# Fitting a minibinder to a helical surface

Greasy side chains sit beside charged ones at this site on a VRR-NUC domain-containing protein from Streptosporangiaceae. The chemical problem is to cover leucines and methionines without stranding a neighboring arginine or aspartate away from water.

Target sequence: MANLLEVMTARLASMDEQARKKLIRTMKEADLRDLHIKPRAKALGWLLYWTWNSRNSPAGFPDIILLHPITGAHVVRELKMYGKKPRPDQQAWLDAYALAGVDAGVWTPEHLFNGEIDRIMTEGARRQPHGG

Starting binder, 85 residues: SSRKKMRKLAKKITKILIKMGNDPKAFLKALRKMKKLEKLIERDGDEEYAKVLNSALEEAAVPIDNPEEREKRGEKIFKLIDKVN

Structure prediction before any mutation:
Amino acid sequence: MANLLEVMTARLASMDEQARKKLIRTMKEADLRDLHIKPRAKALGWLLYWTWNSRNSPAGFPDIILLHPITGAHVVRELKMYGKKPRPDQQAWLDAYALAGVDAGVWTPEHLFNGEIDRIMTEGARRQPHGG
Amino acid sequence: SSRKKMRKLAKKITKILIKMGNDPKAFLKALRKMKKLEKLIERDGDEEYAKVLNSALEEAAVPIDNPEEREKRGEKIFKLIDKVN
Repeated sequence: MANLLEVMTARLASMDEQARKKLIRTMKEADLRDLHIKPRAKALGWLLYWTWNSRNSPAGFPDIILLHPITGAHVVRELKMYGKKPRPDQQAWLDAYALAGVDAGVWTPEHLFNGEIDRIMTEGARRQPHGG
Repeated sequence: SSRKKMRKLAKKITKILIKMGNDPKAFLKALRKMKKLEKLIERDGDEEYAKVLNSALEEAAVPIDNPEEREKRGEKIFKLIDKVN
């Protein structure tokens, strides 16, 4: 199942511009998290925390925490779908993480299709490899 | 039963995969349902049935350009999903 999902997700990311525009308008946060970020985190060796239920989390806490146990890379992201921006409390958390030196920001469906999610996760996994 | 839920979902995924062509919304629906099925498989731990479902869905994902062959493939895949040992 994991291999098939990965192959099918790659087809999603390679769709033409017209198909991408339709997908950007219809994707949900769970799509970005479950179909791409989680499989990529597993494949690249990231520890991943995601907010299961925002109603039970402190106001505005980010959706995604990525921490690489080998390289020490630390990425924090709020997930936003089409036409949405972080609320003030969400932005306050991102700003505080950025002040602390963490790579904090927003991921949208556009970041899936322009390769930015993949670039950040791949580069973070390769920063300080522990080679043999 | 857990197999009943997994079987029903796998049949829904198969219908979408067989008919979707290049439709991006249908493709996304299939992916969402495949993720749900993955969770059911992990929770249930039925490795034998998980192998059956994985093989069936891999076949369903192969592109088919002939309408009659598409229908036959779908019927074959449904039989695989219904096979219980």

All structures and binding outcomes here are computed predictions, and none comes from an assay. Each round applies swaps to the working design, the best binder so far.

## Helix 2 and its surroundings

Round 1 makes F27L+L28G. Binder Phe27 rests on target Met8, Arg11, Leu12 and Met15, and binder Leu28 on target Leu23, Met27 and Asp31. According to the structural model, the pair decreases binding. No reliable pose emerges, so lost nonpolar bulk is only a plausible explanation.

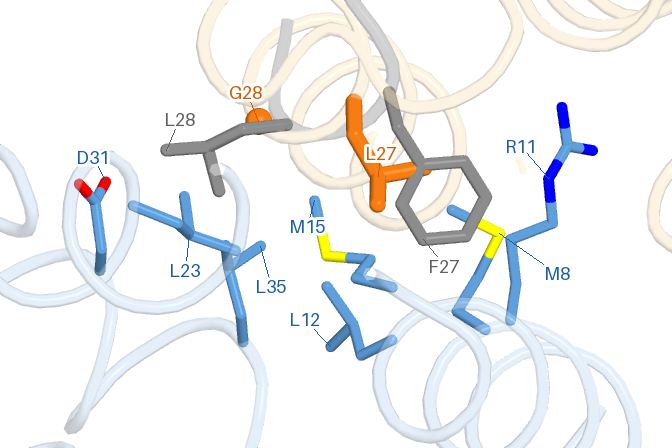
F27L+L28G, with old side chains gray, new ones orange, and target residues including Met8, Met15 and Leu23 blue. Dashes in these pictures mark polar contacts in a single prediction; the text goes by what most predictions agree on, which may be fewer bonds.

Round 2, K35N+L37W, replaces a lysine touching target Asp34 and Leu35 and a leucine touching target Met1. This binder is predicted to hold about as tightly as the working design. The asparagine keeps target Leu35 and the tryptophan finds no lasting partner, suggesting that the lost contacts matter little.

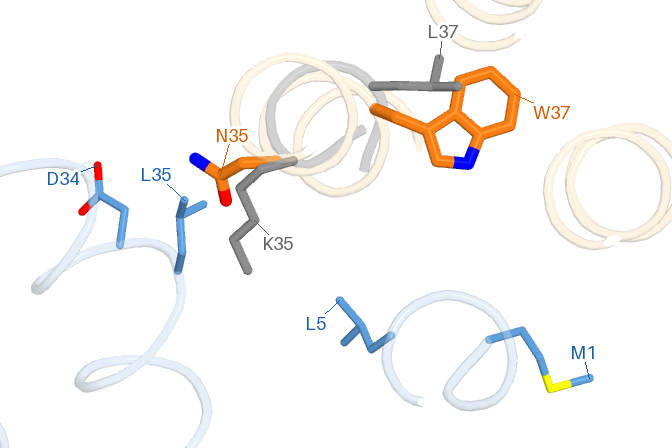
K35N+L37W beside target Met1, Asp34 and Leu35.

Round 3, I16A+E38L, changes an isoleucine outside the interface and a glutamate against target Met1 and Leu5. By the model's reckoning, the variant binds about equally well. The alanine stays out of contact and the leucine keeps only target Met1, so this edge seems tolerant.

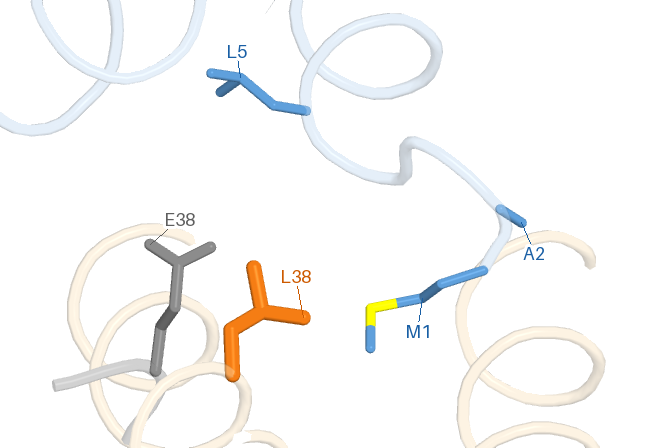
E38L beside target Met1, Ala2 and Leu5.

Round 4, M20R+L28D, replaces a methionine grazing target Met8 and Arg11, and the leucine on target Leu23, Met27 and Asp31. The computed binding call is a loss. The pose is uncertain, but burying charges against nonpolar groups may be the cost.

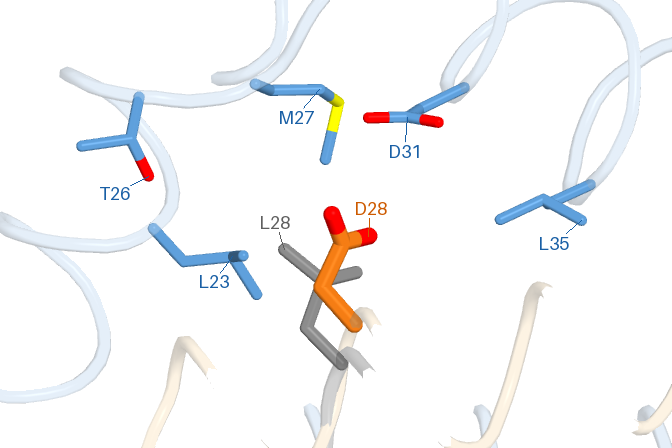
L28D with target Leu23, Met27 and Asp31.

Round 5, R32K+K35R, exchanges the arginine paired with target Asp31 and the lysine on target Asp34 and Leu35. The variant is expected to keep roughly the same affinity. The new lysine preserves the salt bridge, and the new arginine meets target Leu35 and Pro39. Conserving charge probably softens the change.

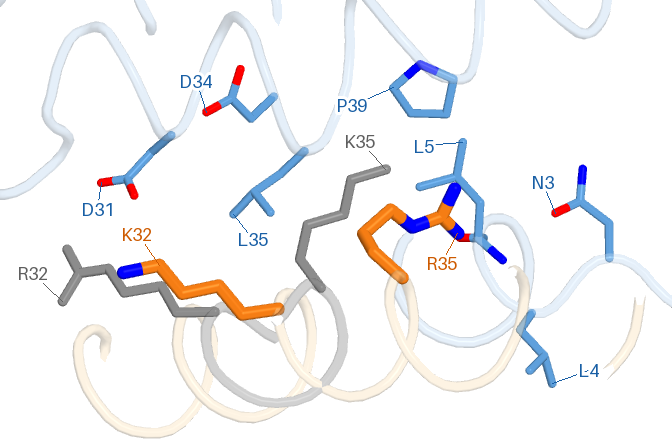
R32K+K35R near target Asp31, Leu35 and Pro39.

Round 6, L31V+E38K, alters the leucine on target Met8, Leu12 and Leu35 and the glutamate on target Met1 and Leu5. In the model, binding is essentially unaffected. The valine retains only target Leu35, and the lysine only target Met1. New packing elsewhere, including binder Phe27 on target Leu35, may compensate. The starting binder remains the working design.

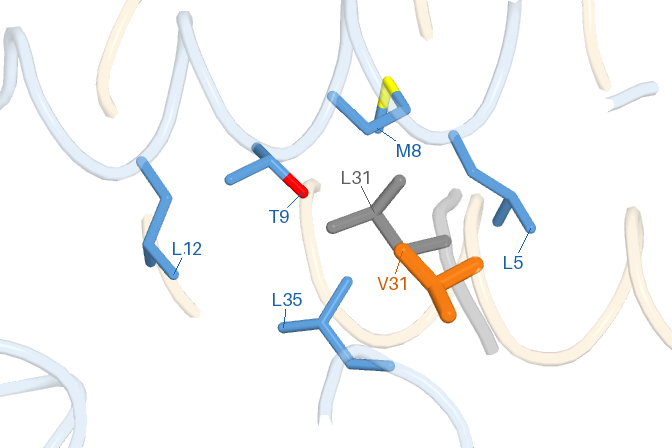
L31V among target Met8, Leu12 and Leu35.

## Along the target's first helix

Round 7 makes L31F+N54Q, changing that same leucine and an asparagine hydrogen-bonded to the backbone of target Met1. By the model's reckoning, this is a stronger binder, and both swaps carry forward. The phenylalanine contacts target Leu5, Met8, Asp34 and Leu35, while the glutamine bonds to the backbone of target Asn3 and Leu4. Glutamine's longer reach may help, although neither swap is tested alone.

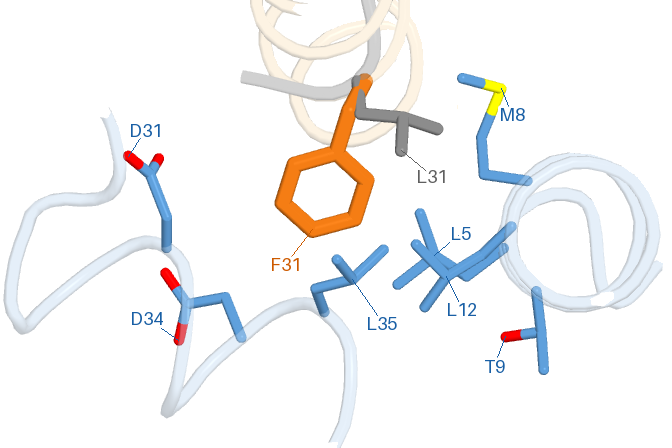
L31F among target Leu5, Met8, Asp34 and Leu35.

Round 8, K35Y+L57F, replaces a lysine now touching target Leu5 and salt-bridged to target Asp34, plus a leucine on target Leu4. The predicted call is a gain, making this the working design. The tyrosine lies against target Leu5, Asp34 and Leu35, and the phenylalanine spans target Leu4 and Val7. Binder Glu38 also gains hydrogen bonds to the target backbone. Broader packing plausibly outweighs the lost salt bridge.

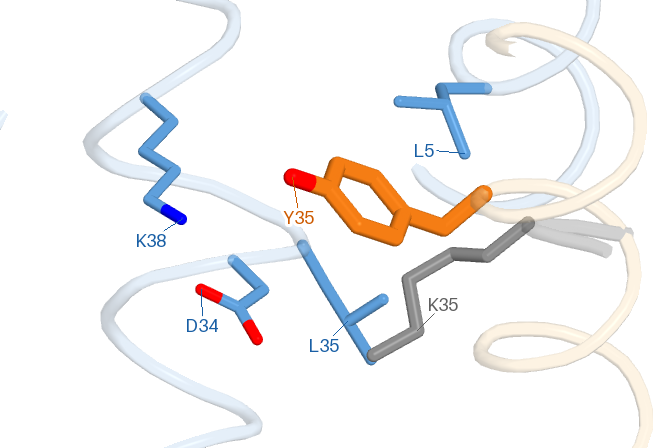
K35Y beside target Leu5, Asp34 and Leu35.

Round 9, L17K+R32K, changes a leucine on target Met8 and the arginine paired with target Asp31. The variant is expected to lose much of its affinity. The salt bridge survives, but binder Lys17 sits near target Arg11. Since R32K is tolerated in round 5, repulsion between these positive charges is the likelier cause.

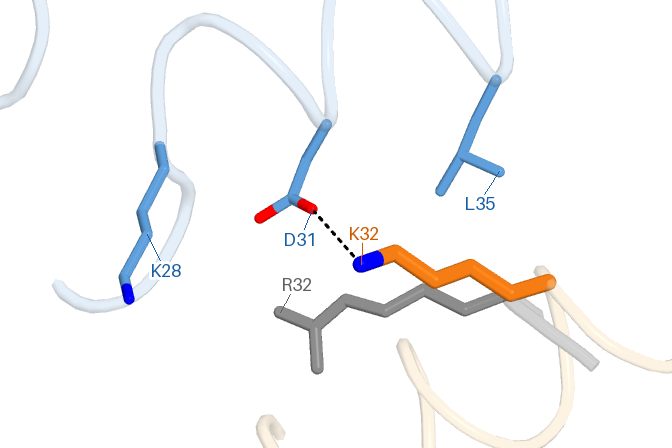
R32K beside target Lys28, Asp31 and Leu35.

Round 10, A30L+L53F, enlarges residues that only brush target Met8 and Leu4, respectively. According to the model, binding decreases sharply. The leucine reaches target Met8, the phenylalanine has no stable contact, and binder Leu17 and Glu38 lose target Met8 and Leu5, respectively. Added bulk may disturb existing packing.

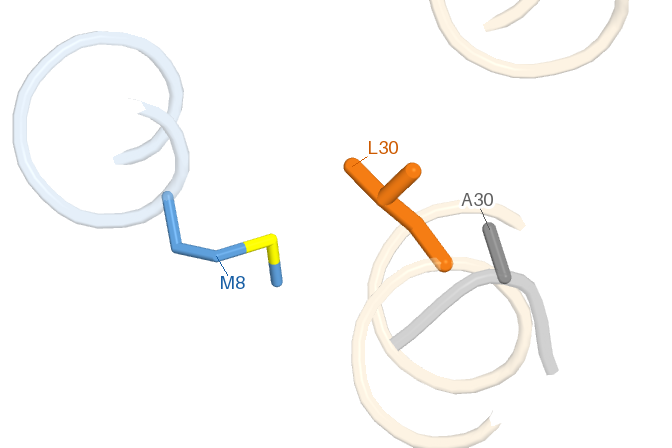
A30L beside target Met8.

## The central patch and its rim

Round 11 makes F27K+L28R. Binder Phe27 touches target Met8, Arg11, Leu12, Met15 and Leu23, while binder Leu28 touches target Leu23, Thr26, Met27 and Asp31. This binder is predicted to hold far less tightly. There is no dependable pose to inspect, but charges probably shed water here for little return.

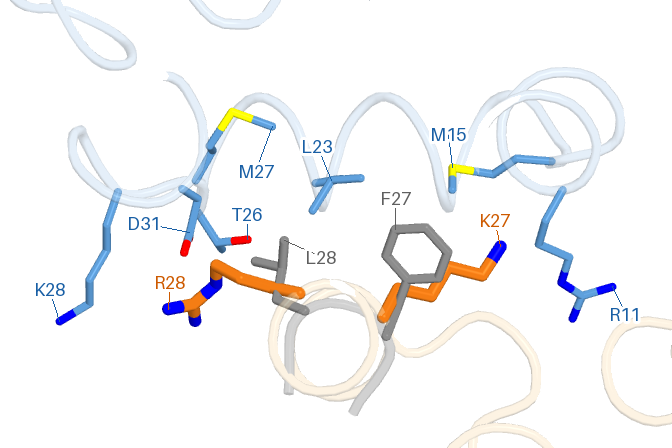
F27K+L28R with target Arg11, Met15, Leu23 and Met27.

Round 12, F31L+R70N, replaces the phenylalanine on target Leu5, Met8 and Leu35, and a helix 4 arginine with no persistent target contact. The model finds a far stronger binder, which becomes the working design. The restored leucine meets target Met8 and Phe113. Binder Phe27 also reaches target Phe113, binder Met20 meets target Met15, and binder Asn22 bonds to the backbone of target Asp16. The smaller side chain may allow closer seating, though R70N could contribute.

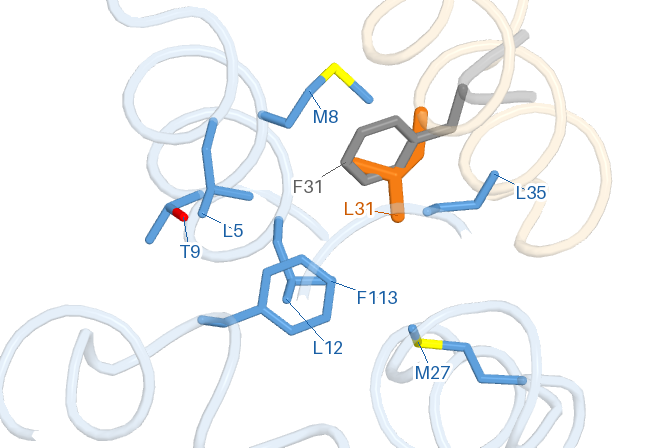
F31L among target Met8, Leu35 and Phe113.

Round 13, M20A+Q54L, replaces the methionine on target Arg11 and Met15 and the glutamine bonded to the backbone of target Asn3. The computed call is a large loss. The binder shifts, its alanine out of contact and its new leucine on target Val7 and Met8. Backbone bonds to target Asn3 and Asp16 vanish, suggesting that fresh greasy contacts cannot replace the lost anchors.

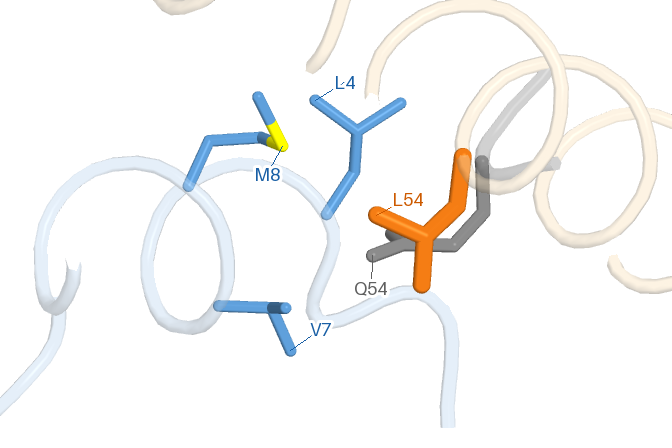
Q54L near target Leu4, Val7 and Met8, with the old binder laid onto the new pose.

Round 14, G21Q+F27I, changes a loop glycine whose backbone bonds to target Arg11, and the ring nestled among target Met8, Leu12, Met15 and Phe113. Predicted affinity falls steeply. In a shifted pose, the glutamine only skims target Arg11 and the isoleucine keeps only target Met15. Shape probably matters alongside hydrophobicity, though the loop change may share responsibility.

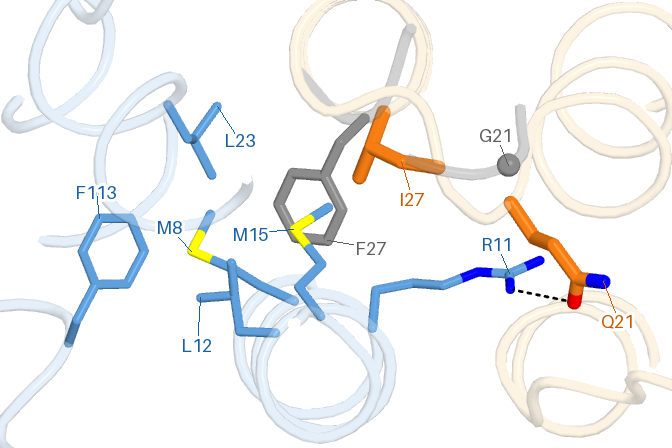
G21Q+F27I near target Arg11, Met15 and Phe113.

Round 15, L17F+E38A, replaces the leucine on target Met8 and a glutamate now grazing target Leu4. According to the model, binding decreases greatly. The phenylalanine keeps target Met8 and the alanine makes only glancing contacts, but round 12's new contacts from binder Met20, Asn22 and Phe27 disappear. The local contacts alone do not explain the loss.

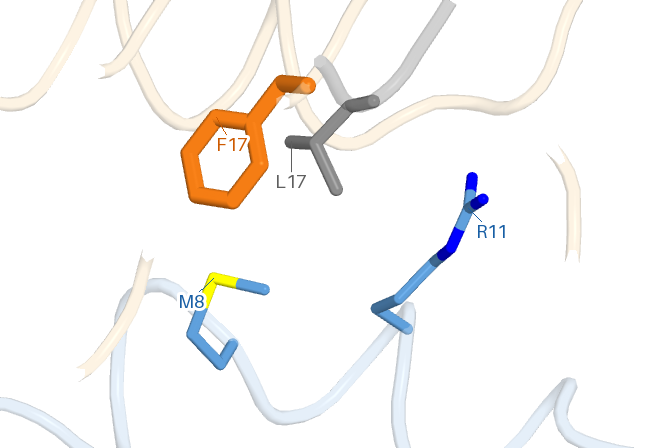
L17F beside target Met8 and Arg11.

Round 16, M20D+L28W, changes the methionine on target Arg11 and Met15 and the leucine on target Leu23, Thr26 and Met27. This binder is expected to hold far less tightly. The tryptophan packs widely and adds hydrogen bonds, yet the aspartate finds no steady partner and binder Phe27 loses target Met15 and Phe113. One residue's gains may come at its neighbor's expense.

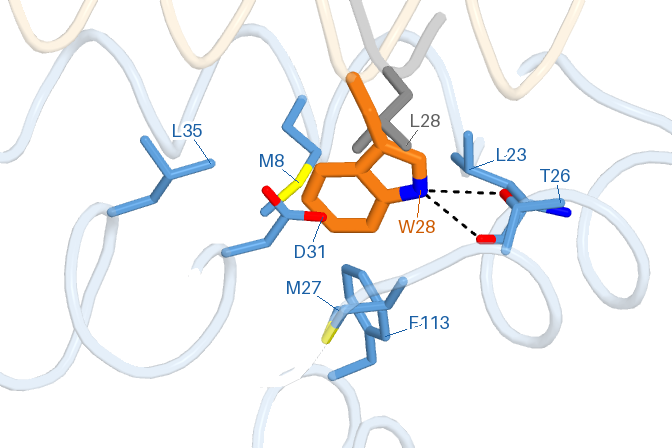
L28W among target Met8, Leu23, Thr26 and Met27.

## The whole interface

The best design comes from round 12 and is predicted to bind far better than the start. It carries K35Y+N54Q+L57F+R70N, with position 31 back to leucine.

Final sequence: SSRKKMRKLAKKITKILIKMGNDPKAFLKALRKMYKLEKLIERDGDEEYAKVLQSAFEEAAVPIDNPEENEKRGEKIFKLIDKVN

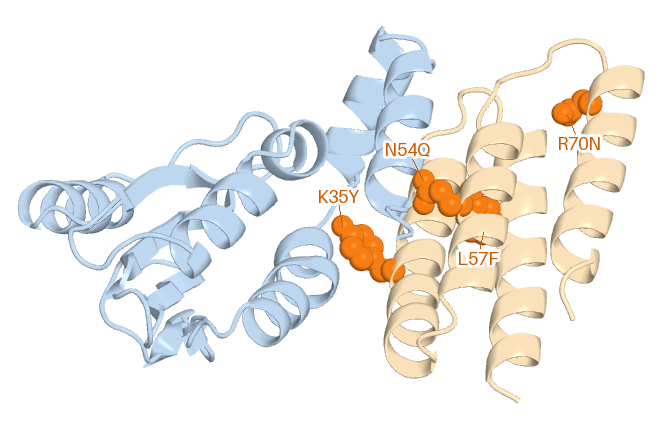
The final complex, with the target pale blue, the binder pale orange, and side chains that differ from the start as orange spheres.

The predictions favor a nonpolar center on binder helix 2: an aromatic ring at 27 and leucines at 28 and 31, covering target Met8, Leu12, Met15, Leu23 and Phe113. Binder Leu17 and Met20 extend that surface, and aromatic residues at 35 and 57 cover its flanks.

Around this center they favor well-placed polar groups: a positive side chain at binder position 32 for target Asp31, glutamine at 54 for the target's N-terminal backbone, and a Gly21–Asn22 loop bonding to target Arg11 and Asp16.

Because the swaps come in pairs, these individual preferences are inferences. The predictions disfavor variants that put charge at binder positions 17, 20, 27 or 28, shrink the ring at 27, or add bulk at 17, 28 or 30.